Side-chain substitutions in a minibinder against an acetyltransferase

The starting design is a 68-residue minibinder that lays its third helix against the target, a ribosomal protein N-acetylase. All structures and binding outcomes here are computed, not measured.

Target sequence: MREKEFHGAASPAPRQTTRLRLRIPQPADIHFLAELFSRPELVAHRPVPRPDSPEESAARLARDIKHWKEHGFGRWAVETEGALIGFGGVTISRDFDGLNLSYHLQPESWGRGYATELVRESLAFAFDDLHVDREIGLVRSANAASKQVLEKCGFRFEREVMLHDAPTNLYAIDERRI

Starting design: MSEELKRLQEKLEEIWEEKGLDSEEFEEKVEEIKKKLDGPEEEKIFKSNVNFLRNYPKFDSGKPPSDY

A model of the two together, with the target as the first chain:
Amino acid sequence: MREKEFHGAASPAPRQTTRLRLRIPQPADIHFLAELFSRPELVAHRPVPRPDSPEESAARLARDIKHWKEHGFGRWAVETEGALIGFGGVTISRDFDGLNLSYHLQPESWGRGYATELVRESLAFAFDDLHVDREIGLVRSANAASKQVLEKCGFRFEREVMLHDAPTNLYAIDERRI
Amino acid sequence: MSEELKRLQEKLEEIWEEKGLDSEEFEEKVEEIKKKLDGPEEEKIFKSNVNFLRNYPKFDSGKPPSDY
Repeated sequence: MREKEFHGAASPAPRQTTRLRLRIPQPADIHFLAELFSRPELVAHRPVPRPDSPEESAARLARDIKHWKEHGFGRWAVETEGALIGFGGVTISRDFDGLNLSYHLQPESWGRGYATELVRESLAFAFDDLHVDREIGLVRSANAASKQVLEKCGFRFEREVMLHDAPTNLYAIDERRI
Repeated sequence: MSEELKRLQEKLEEIWEEKGLDSEEFEEKVEEIKKKLDGPEEEKIFKSNVNFLRNYPKFDSGKPPSDY
């Protein structure tokens, strides 16, 4: 018998941090997600920094919903004070060892420690609830803010890899380092 | 988004999952919710949700993601 997919207790209750509510993304999140990825600040670090089209945003949301349905975990919809501020969490990596951590928060929420808070909760979830022993983050050199967040949370640079024909820095953290 | 709209959209999603894209129940709920929207912002949010649900098979089987 295959082991049940792990995502917490008997129900997918939202997780709470000091300031964040983390819940499963829903179809109704599409308006917020499409506006988020239409903003140049969110894609500035890409090799071609073009904002996402509405169709690309829909595909991203559908992929995140599918990941939750297939695996019982994935990127959360991230809220504070009852309002969405972004998305983030851990997903299965096809190409690398470890769960992939990623996040995208709206610019109005930057500089307030929310990304760090989300990353720490994602680490705790992956290690304590999913019983994995390694998380990774893939960060382009231009994304100094994400590099700083990952390093603050204990990730260390491991190697440069190629993603979509562009160099990307692989950061990792193993459970023993927490 | 109001708590009422959140609740109504959750119910619409349940119908969509149970009955599918062509169900009379789905279309009836869409029309019911339209009557309860409060202002242009809720109209935009709801329209985006309905469009996403109606086109979901296309997005679910769509092109590979451009980033991770």

On that helix, binder Phe52 sits among target Pro27, Ile30, Ala58, Leu61, Ala62 and Ile65, while binder Lys44, Ile45 and Ser48 meet target His31. The first helix touches target Pro27 and Ala28, and Asp67 in the binder's tail forms salt bridges with target Arg46 and Arg60.

1. Q: Is F59Y likely to make the binder stickier toward the target? A: Yes, likely stickier, and it is kept. On helix 3, Phe59 touches target Ala58, whereas Tyr59 also reaches Ala59 and Ala62. Covering more of these small nonpolar side chains may help, as may new contacts made by binder Tyr68.

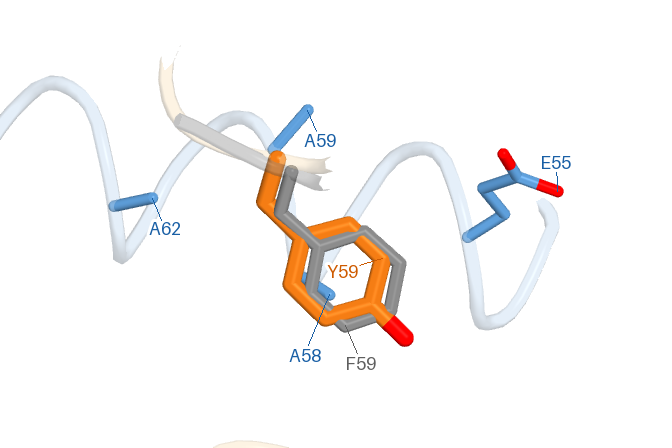
F59Y beside target Glu55, Ala58, Ala59 and Ala62, with the old side chain gray, the new one orange and target residues blue. Here and below, any dashes link polar atoms that lie close in one sampled model; the text goes by what most predictions agree on, which may be fewer bonds.

2. Q: Is the I45V variant predicted to bind more tightly or more loosely than the best design so far? A: Neither; it should bind about as well, so Ile45 stays. Valine is one carbon smaller but still rests against target His31, suggesting that the extra carbon adds little.

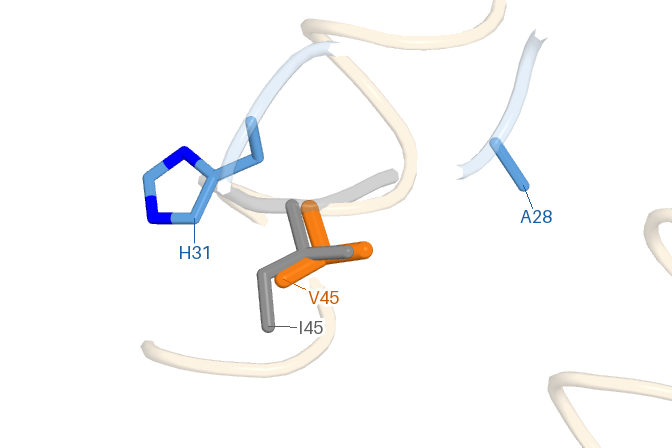
I45V with target Ala28 and His31.

3. Q: Is the F52Y variant expected to bind less or more avidly? A: Far less avidly, by prediction, and Phe52 stays. Phenylalanine fits the nonpolar patch around target Ile30 and Leu61, where an added hydroxyl may be costly to bury. The variant cannot be placed reliably on the target, so its contacts cannot confirm this.

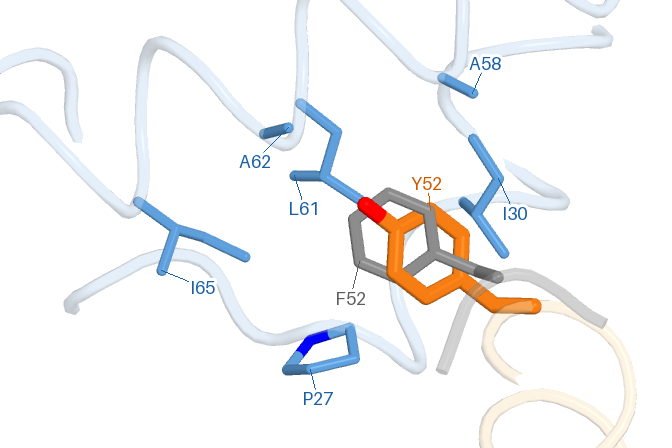
F52Y with target Pro27, Ile30, Ala58, Leu61, Ala62 and Ile65.

4. Q: Does Y59L weaken predicted binding? A: No, it is about unchanged, and Tyr59 stays. Leucine gives up target Ala59 but holds Ala58 and Ala62, so a ring seems unnecessary. Both leucine and tyrosine reach Ala62, which may be what the original phenylalanine lacks.

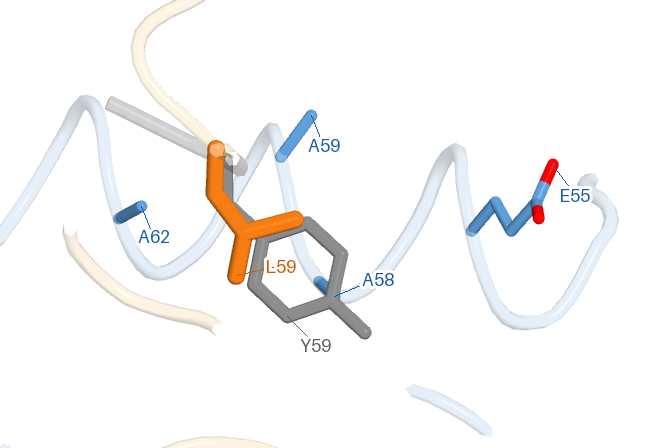
Y59L beside target Glu55, Ala58, Ala59 and Ala62.

5. Q: Is the E13T variant modelled as a weaker or stronger partner? A: Stronger, the prediction suggests, and it is carried forward. On helix 1, both side chains lie against target Pro27. A short, uncharged residue may suit that nonpolar ring better, though the contacts alone do not explain the gain.

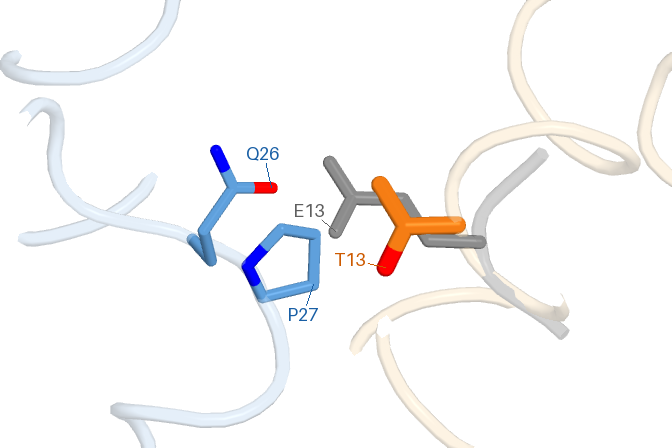
E13T with target Gln26 and Pro27.

6. Q: Does E41Y make the modelled binder stickier? A: No, about equally sticky, so Glu41 stays. Both residues only graze target His31 from helix 3, probably leaving an aromatic ring little surface to cover.

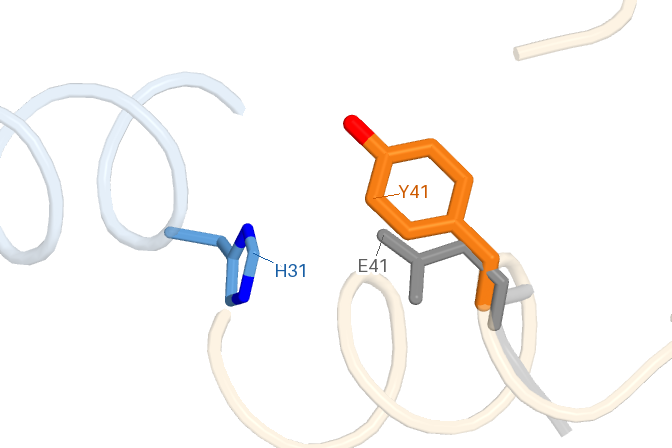
E41Y with target His31.

7. Q: Are K6T and K44Y together likely to make the binder stickier? A: No, likely less sticky, and both are dropped. On helix 1, Lys6 hydrogen-bonds to the backbone of target Gly82, while the shorter Thr6 makes no lasting contact. Tyr44 meets target His31 as Lys44 does. The lost bond may matter, but this round cannot separate the substitutions.

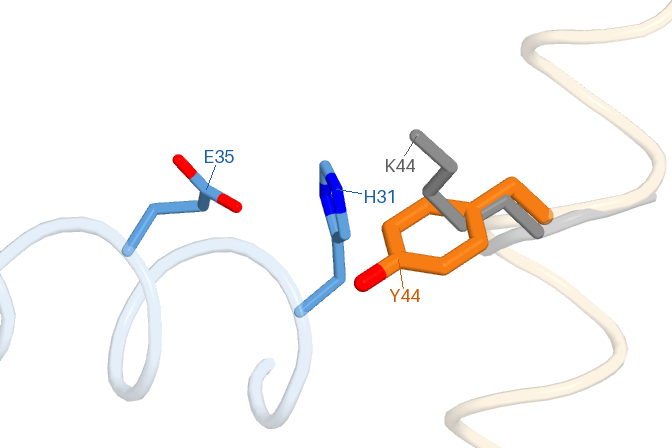
K44Y beside target His31 and Glu35.

8. Q: Should the W16F variant be expected to bind more tightly or more loosely? A: More loosely, by prediction, so Trp16 stays. Tryptophan on helix 1 brushes target Pro27, and the smaller phenylalanine has no steady contact. So light a touch hardly explains the loss.

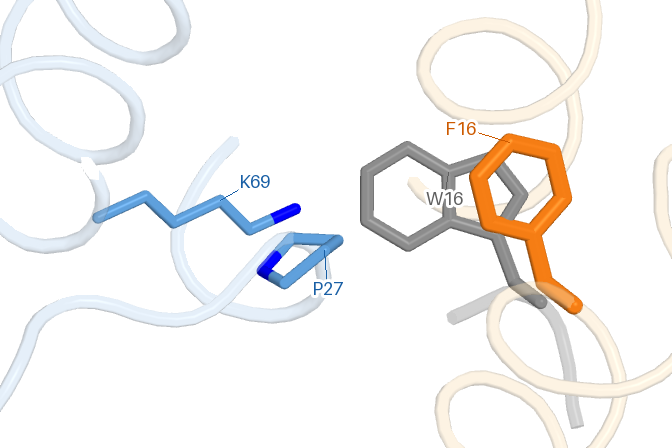
W16F with target Pro27 and Lys69.

9. Q: With L21A and N49F, is binding predicted to be less or more avid? A: More avid, and both join the best design so far. Binder loop position 21 has no steady target contact either way. On helix 3, Asn49 touches target Ala28 and hydrogen-bonds to its backbone; Phe49 loses that bond but covers both Pro27 and Ala28. The broader nonpolar contact plausibly helps, although neither substitution is tested alone.

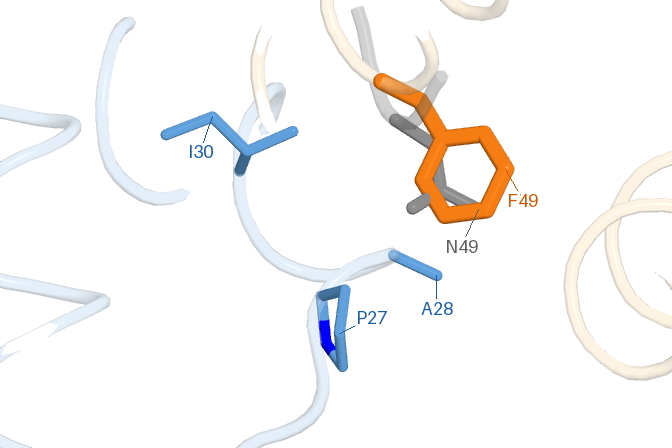
N49F with target Pro27, Ala28 and Ile30.

10. Q: Does E17L weaken computed binding? A: Yes, and Glu17 stays. This helix 1 glutamate pairs with target Lys69 in the starting design, but has no persistent contact in the best design so far, and neither does leucine. The binder shifts on the target, yet local contacts leave the loss unexplained.

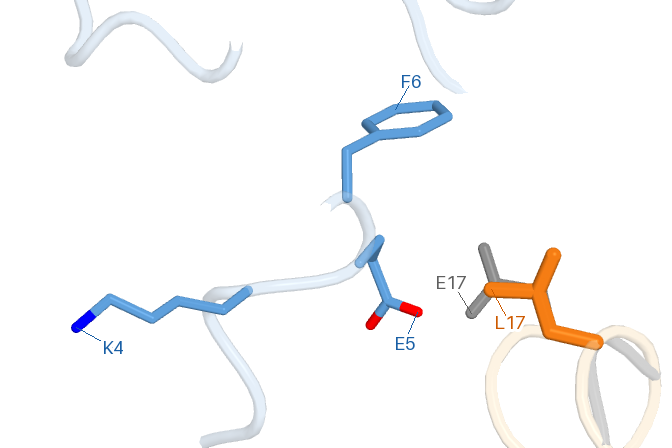
E17L with target Lys4, Glu5 and Phe6.

11. Q: Do T13L and F49I make a weaker or stronger predicted partner? A: Far weaker, it appears, and neither is kept. Leu13 touches target Pro27 as Thr13 does, but Ile49 loses Pro27 and holds only Ala28. The binder shifts, and its Gln9 and Tyr59 leave target Ala28 and Ala62, respectively. Branched isoleucine may replace a flat ring poorly, though either substitution could be responsible.

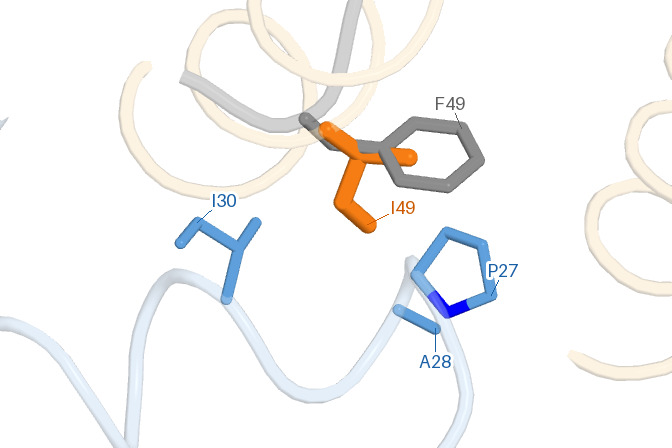
F49I with target Pro27, Ala28 and Ile30.

12. Q: Does S48L make the modelled binder stickier? A: No, about equally sticky, so Ser48 stays. Serine now only skims target Ile30 and His31, whereas leucine settles against both. Added nonpolar contact does not always improve a design.

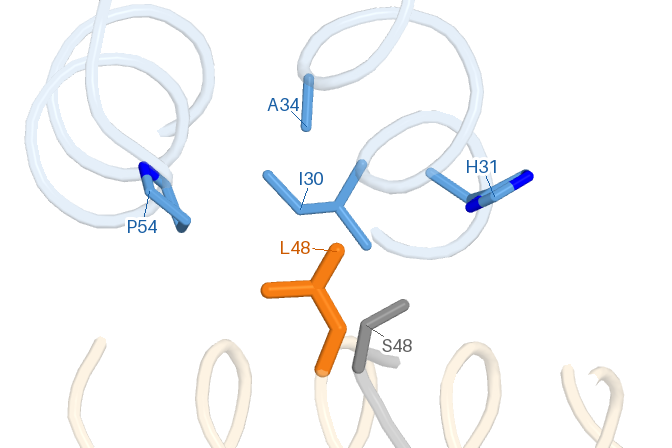
S48L with target Ile30, His31, Ala34 and Pro54.

13. Q: Is F52L likely to make the binder stickier? A: No, likely far less sticky, and Phe52 remains. Leucine keeps target Pro27, Ile30 and Ala58 but loses Leu61, Ala62 and Ile65. Being nonpolar seems insufficient without the reach to span the patch.

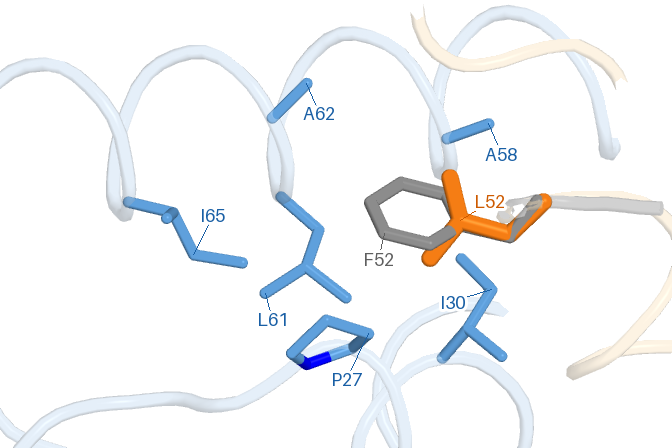
F52L with target Pro27, Ile30, Ala58, Leu61, Ala62 and Ile65.

14. Q: With W16V and S66T, is predicted binding tighter or looser? A: Neither; it is about the same, and the pair is set aside. Val16 trades tryptophan's faint touch on target Pro27 for contact with Phe6. In the tail, Ser66 grazes target His164, while Thr66 makes a backbone hydrogen bond to target Arg140. Binder Thr13 and Glu17 also gain contacts, so gains may offset the loss of tryptophan.

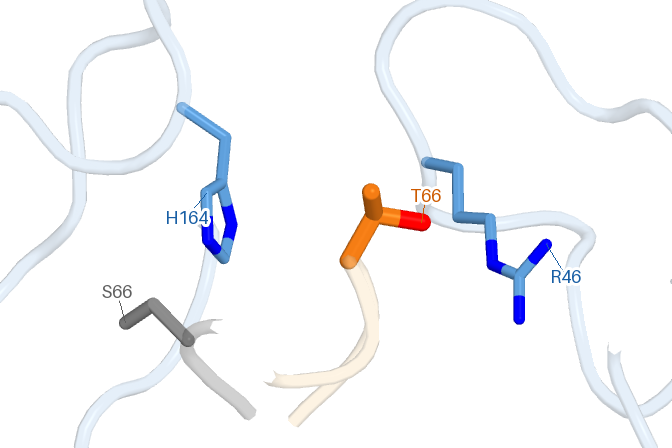
S66T with target Arg46 and His164, the old binder laid onto the new pose.

15. Q: Is the G62M variant expected to bind less or more avidly? A: More avidly, by prediction, and it is kept. Gly62, in the loop after helix 3, has no stable contact, while methionine reaches target Glu55 and Ala59. The binder shifts: its Tyr59 exchanges target Ala59 and Ala62 for Glu55, and its Pro64 and Pro65 gain target Ala59 and Asp52, respectively. The long, flexible side chain may help seat the tail.

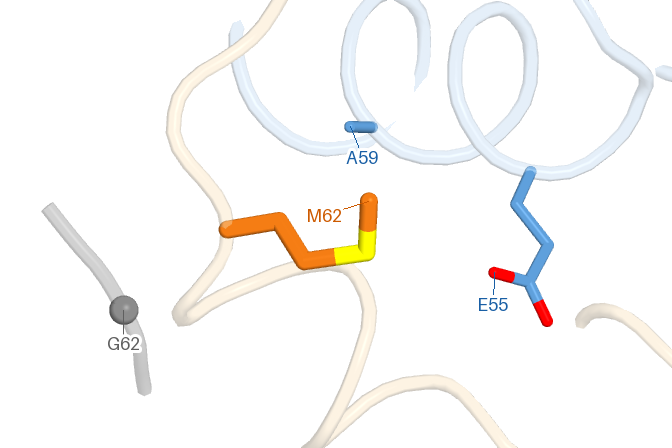
G62M with target Glu55 and Ala59, the old binder laid onto the new pose.

16. Q: Does D60G weaken predicted binding? A: No, it is about unchanged, and Asp60 stays. Near the end of helix 3, either residue only brushes target Ala62 and Lys66, so the negative charge seems to contribute little.

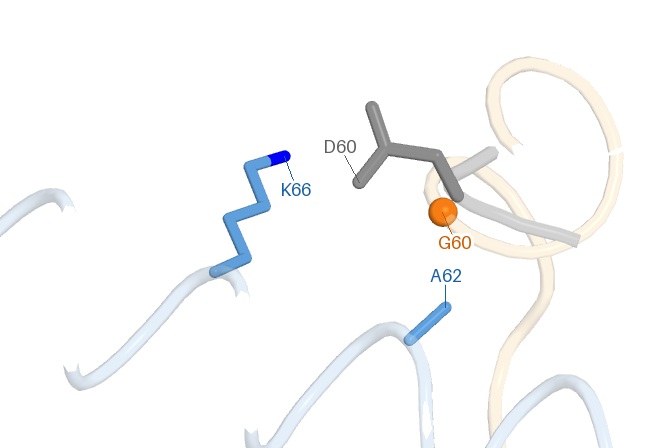
D60G with target Ala62 and Lys66.

The best design overall comes from round 15 and carries E13T, L21A, N49F, F59Y and G62M. It is predicted to bind far better than the start, with a confidently modelled interface.

Final design: MSEELKRLQEKLTEIWEEKGADSEEFEEKVEEIKKKLDGPEEEKIFKSFVNFLRNYPKYDSMKPPSDY

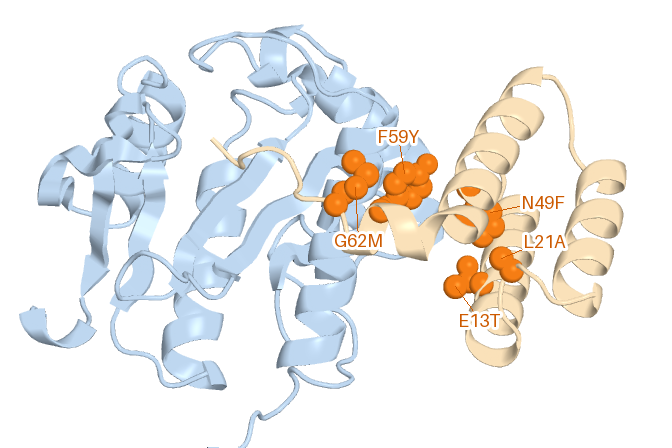
The final complex, with the target pale blue, the binder pale orange and side chains that differ from the start as orange spheres.

The predictions favor a binder anchored by Phe52, spanning the nonpolar patch between target Pro27 and Ile65. Around it, they favor threonine at binder position 13, tyrosine or leucine at 59, methionine at 62, and probably phenylalanine at 49, whose gain comes together with L21A. In the final model, the tail's acidic Asp67 pairs with target Arg60, Arg63 and Arg75, and its Tyr68 hydrogen-bonds to target His164, though neither position is varied.

The predictions disfavor tyrosine or leucine at binder position 52, W16F alone, E17L, and the pairs K6T with K44Y and T13L with F49I. Larger side chains at binder positions 41 and 48, beside target His31, bring no predicted benefit.